# Fitting a nanobody to the helices of a plant HscB domain

The starting design is a nanobody that lies against a mostly helical target, the co-chaperone HscB C-terminal oligomerisation domain-containing protein from flowering plants (Mesangiospermae). Every structure and binding verdict here is computed, and none is measured.

Target sequence: MQLEGAHVDEEQTVSDPELLAEIMEIREAVEEVANPPALQQIQFQVKGSLDHWSKSFENAFKKRKFKEAITSIQRMTYYSRINEEIMRKL

Starting nanobody: QVQLQESGGGLVQPGGSLRLSCAASGFTFSDYAMGWFRQAPGKEREFVAASFQLIDITNYADSVKGRFTISTDNAKNTVYLQMNSLNSGDTAVYYCAAVNILGVLVDDGDVEEYWGQGTQVTVSS

Residues are numbered sequentially along each chain, without an antibody numbering scheme. The nanobody's A33, F37, F47, A50 and V99 gather around the target's F61. CDR2 reaches the target's F57, E58, I73 and M76, while CDR3 covers its F66, K67, I70 and Q74. Each candidate makes one swap in the best design so far, which we call the parent.

## 1. E113F

The nanobody's E113, in CDR3, rests against the target's F66. Say that E113F improves predicted binding: agree or disagree?

Disagree: it is predicted to bind far worse, and it has no reliable pose. Pairing two aromatic rings sounds attractive, but this spot may not accommodate a rigid, nonpolar side chain. The parent stays.

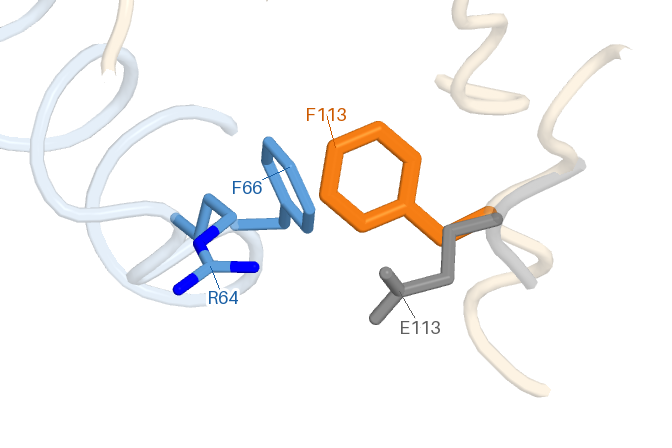
E113F laid onto the parent's pose near the target's R64 and F66, with the old side chain gray, the new one orange and target residues blue. Only one of the repeated predictions is pictured each time, with dashes for its possible hydrogen bonds; the text goes by what most predictions agree on, which may be fewer bonds.

## 2. G35P

The nanobody's G35, in CDR1, only grazes the target's F61. Where does G35P stand relative to the parent?

Behind it in predicted binding, with no dependable placement on the target. Proline restricts the backbone and removes a hydrogen-bond donor, which could disturb the strand supporting this face. Glycine remains.

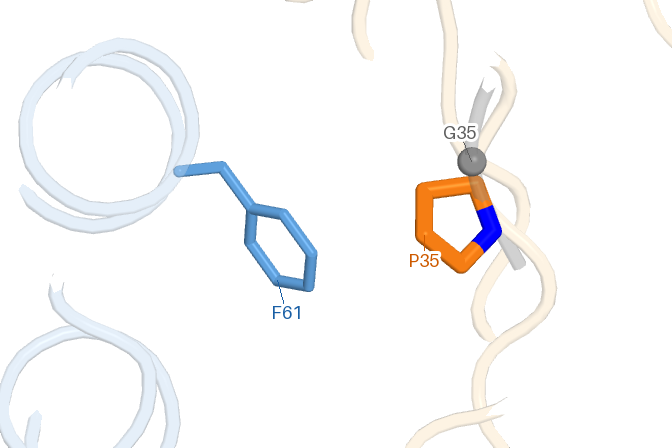
G35P beside the target's F61.

## 3. E113Q

Back to the nanobody's E113 and its contact with the target's F66. After E113Q, how well should the design bind?

Probably about as well as before, by the prediction. Q113 still meets F66, and the nanobody's V111 joins it there, while its L105 loses the target's Q74. Since glutamine is tolerated and phenylalanine is not, shape or polarity seems to matter more than charge. The parent is unchanged.

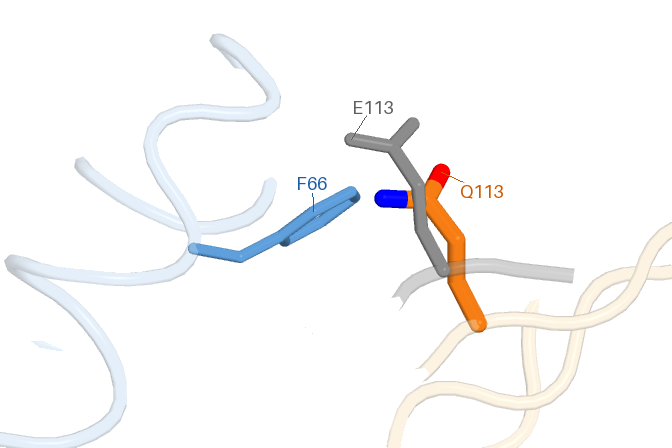
E113Q next to the target's F66.

## 4. A33I

The small A33 in the nanobody's CDR1 touches the target's F61. Is A33I predicted to bind more strongly?

Yes, it comes out stronger in the model. I33 keeps F61 and also reaches the target's F57. Elsewhere, the nanobody's V104 gains the target's K67, and its I55 loses the target's I73. The larger hydrocarbon probably fills space that alanine leaves open beside the aromatic rings. This candidate becomes the parent.

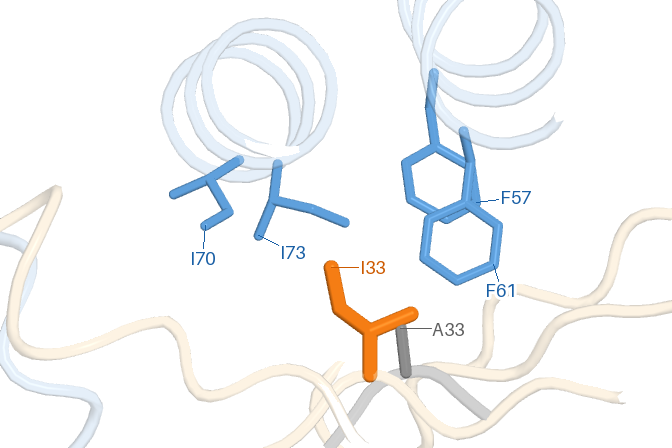
A33I among the target's F57, F61, I70 and I73.

## 5. A50K

In this parent, CDR2's A50 sits against the target's F57 and F61. Would you agree that A50K makes a better predicted binder?

The prediction disagrees: it binds worse. K50 touches F57, hydrogen-bonds to the target's S54 and forms a salt bridge with its E58. But the pose shifts, and although the nanobody's F47 and F52 gain contacts, its I33 and F37 both leave F61, and F37 also leaves the target's R64. The polar gains apparently fail to pay for that lost packing, so alanine stays.

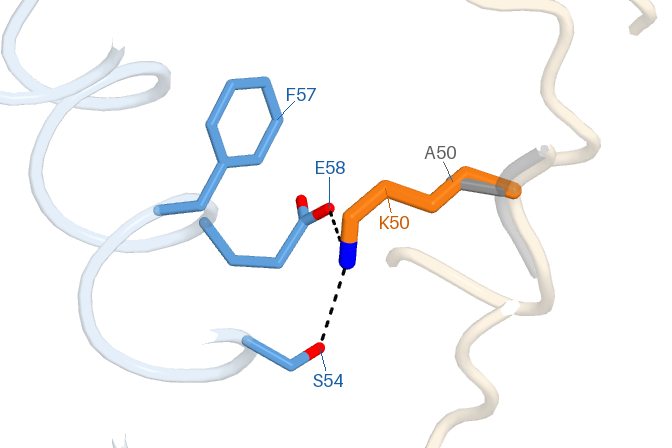
A50K with the target's S54, F57 and E58, the old binder laid onto the new pose.

## 6. D31E

The nanobody's D31, in CDR1, has no consistent contact with the target. How does D31E compare with the parent?

The two are level in predicted binding. E31 merely brushes the target's G5. Lengthening a peripheral side chain while keeping its charge probably changes too little to matter, and the swap is not kept.

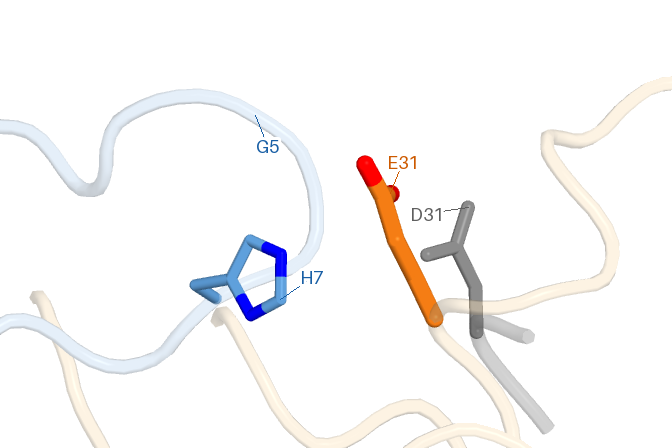
D31E near the target's G5 and H7.

## 7. V99L

CDR3's V99 nestles against the target's F61 and F66. What should we expect of binding after V99L?

It is predicted to be far weaker, and the model cannot settle on a pose. Leucine is also hydrophobic, but it is longer and branches farther from the backbone. The site may depend on valine's particular shape, and valine stays.

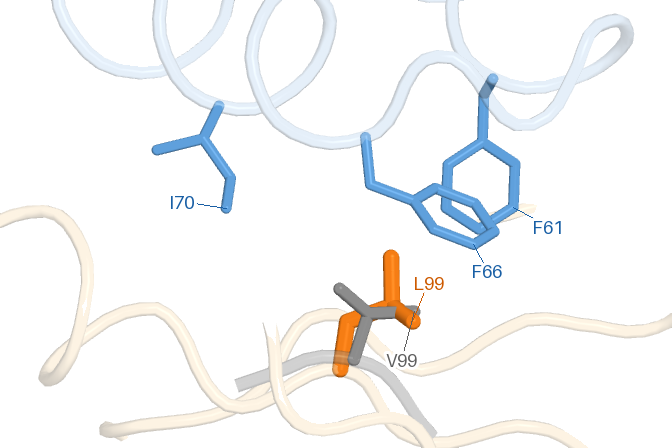
V99L by the target's F61, F66 and I70.

## 8. L102R

The nanobody's L102, also in CDR3, makes only glancing contact with the target's A6. Does L102R strengthen predicted binding?

Yes, it appears stronger in the prediction, although R102 has no lasting target contact. The nanobody's D62 is no longer close to the like-charged E58 of the target, and its L105 loses the target's Q74. These contacts do not clearly explain the gain, though an exposed position may simply suit a polar residue. The parent now carries A33I/L102R.

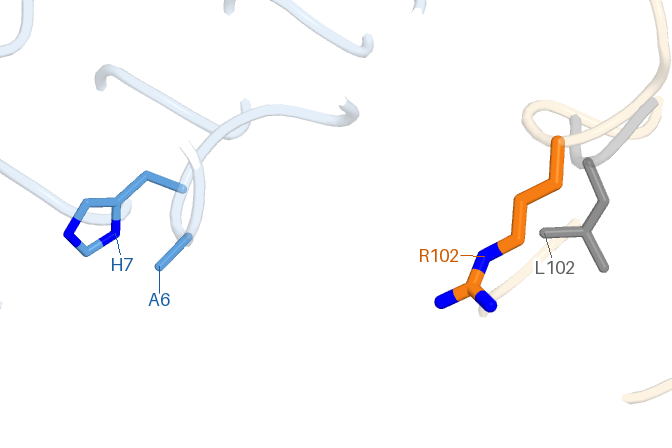
L102R near the target's A6 and H7.

## 9. A50W

The nanobody's A50 still lies against the target's F57 and F61. Suppose someone expects A50W to bind better: does the prediction agree?

No, it predicts far worse binding and gives no trustworthy pose. Tryptophan suits aromatic neighbours chemically, but there is probably too little room for it, which would also fit the displacement seen with lysine. The swap is dropped.

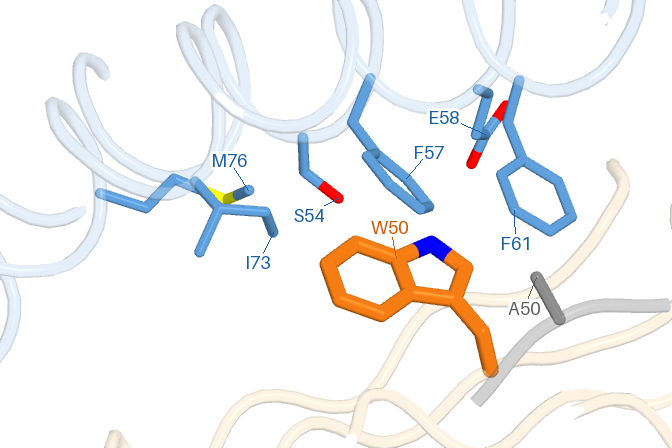
A50W amid the target's S54, F57, E58, F61, I73 and M76.

## 10. N59R

CDR2's N59 contacts the target's F57 and E58. Where does N59R land against the parent?

Ahead of it in predicted binding. R59 keeps both contacts and adds a salt bridge with E58 and a hydrogen bond to the target's S54. The pose shifts, bringing the nanobody's F47 against E58 and its I101 against the target's I70, though I101 loses a backbone hydrogen bond to the target's Q74. The nanobody's L105 gains a backbone-to-backbone hydrogen bond with the target's V14.

K50 found the same polar partners, but position 59 seems able to reach them without prying apart the packing around the target's F61. The parent becomes A33I/N59R/L102R.

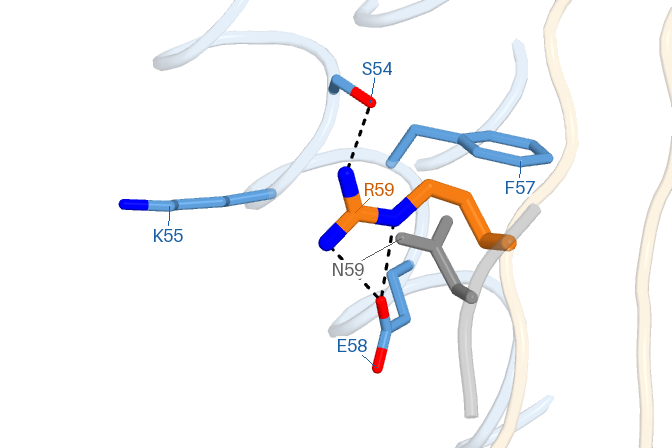
N59R with the target's S54, K55, F57 and E58.

## 11. V99W

The nanobody's V99 now touches the target's F66 and I70. How well is the design expected to bind after V99W?

Less well than before, according to the model. W99 meets the target's F61 and F66 in a shifted pose. New contacts include a salt bridge from the nanobody's E44 to the target's R64, but its F47 loses the target's E58 and its I101 loses I70.

Both larger replacements thus fall short of valine, which stays. The contacts do not explain why leucine, tried in an earlier parent, suffers more than tryptophan.

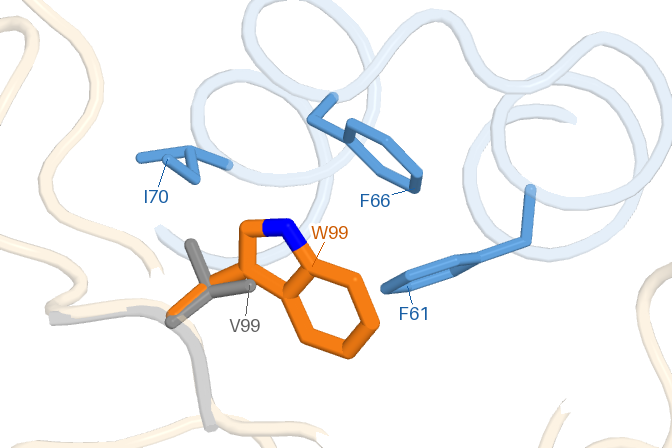
V99W with the target's F61, F66 and I70, the old binder laid onto the new pose.

## 12. A50E

Again the nanobody's A50 starts out against the target's F57 and F61. Is A50E predicted to bind more tightly?

No, predicted binding is far weaker, and its placement is uncertain. An acid could be poorly suited to these rings and the target's nearby E58. Yet positive, aromatic and negative replacements all lose here, so excess size is the likeliest shared cause. Alanine is retained.

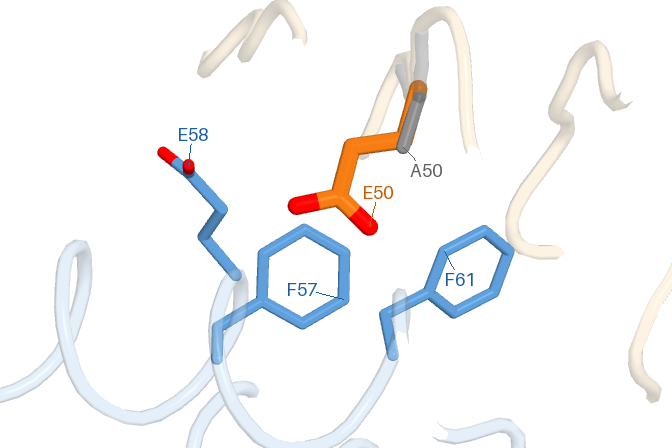
A50E laid onto the parent's pose beside the target's F57, E58 and F61.

## 13. L105V

CDR3's L105 touches the target's I70 and Q74 and shares a backbone hydrogen bond with its V14. Agree or disagree that L105V improves predicted binding?

Disagree: the prediction is about equal. V105 holds no regular target contact, and the nanobody's F47 loses the target's E58. L105's contacts look substantial, but they seem to be dispensable. The parent keeps leucine.

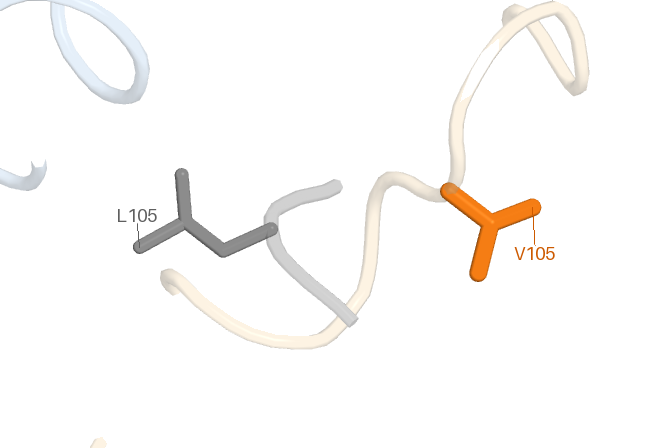
L105V, with the old binder laid onto the new pose and no target residue close enough to draw.

## 14. I55T

CDR2's I55 lies across the target's M76, T77 and S80. Where does I55T stand against the parent?

Far behind in predicted binding. T55 keeps only M76, while the nanobody's V99 loses the target's I70 and its L105 loses the hydrogen bond to the target's V14. Threonine branches like isoleucine but is shorter and polar, so it probably covers this stretch of helix poorly. Isoleucine stays.

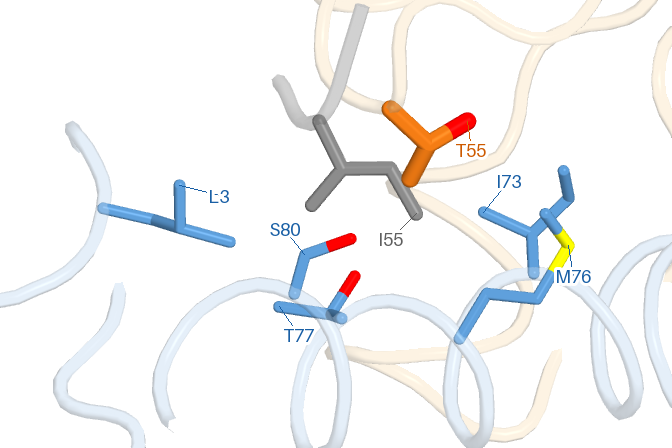
I55T near the target's L3, I73, M76, T77 and S80.

## 15. Q53W

The nanobody's Q53, in CDR2, just skims the target's M1. After Q53W, how well should it bind?

The model suggests about as well as before. W53 finds no stable partner on the target, so its large ring probably buries little useful surface. The swap is not carried forward.

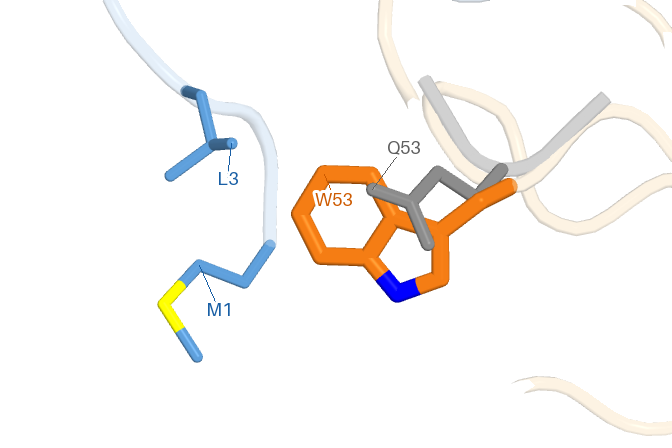
Q53W near the target's M1 and L3.

## 16. I55R

The nanobody's I55 still spans the target's M76, T77 and S80. Does I55R raise predicted affinity?

No, predicted affinity is far lower. R55 keeps only T77 and sits near the target's R81, another positive charge. The pose shifts: the nanobody's F37 gains the target's F66, but its I33, F47 and V104 lose the target's I73, E58 and I70, respectively. Repulsion may contribute, though neutral threonine also does badly, which points to lost hydrophobic packing as the common cause. The parent stays.

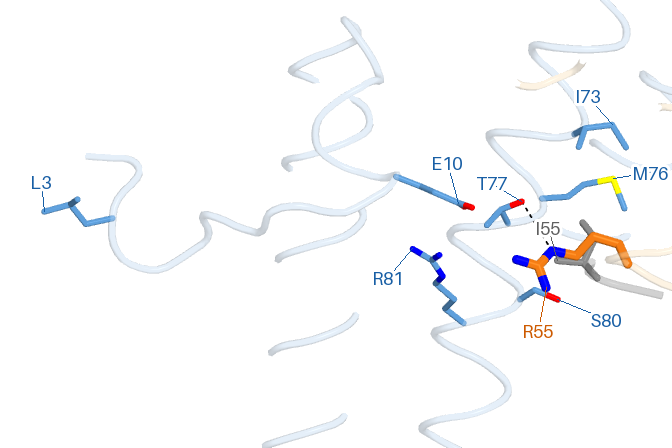
I55R among the target's L3, E10, I73, M76, T77, S80 and R81.

## What this target wants

The best design is A33I/N59R/L102R. It is predicted to bind far better than the start, with a confidently modelled interface.

Final nanobody: QVQLQESGGGLVQPGGSLRLSCAASGFTFSDYIMGWFRQAPGKEREFVAASFQLIDITRYADSVKGRFTISTDNAKNTVYLQMNSLNSGDTAVYYCAAVNIRGVLVDDGDVEEYWGQGTQVTVSS

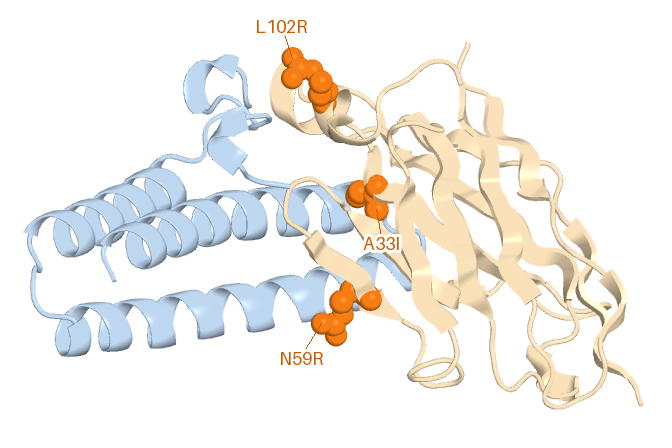
The final complex, with the target pale blue, the nanobody pale orange and the side chains changed from the start as orange spheres.

The predictions favor a closely fitted hydrophobic face over the target's F57, F61, F66, I70 and I73. On the nanobody, that means isoleucine at 33, a small alanine at 50 and a compact valine at 99, surrounded by F37, F47, F52 and I101, which were not varied. They also favor isoleucine at 55, covering the target's M76, T77 and S80, and arginine at 59, reaching the target's S54 and E58.

At the nanobody's edges, arginine is favored over leucine at 102, for reasons that remain unclear. Position 113 accepts glutamate or glutamine, and the swaps tried at 31, 53 and 105 make little difference.

The predictions argue against enlarging the nanobody's 50 or 99, making 55 polar or charged, and placing proline at 35 or phenylalanine at 113. They favor a new salt bridge only where it leaves the hydrophobic packing in place.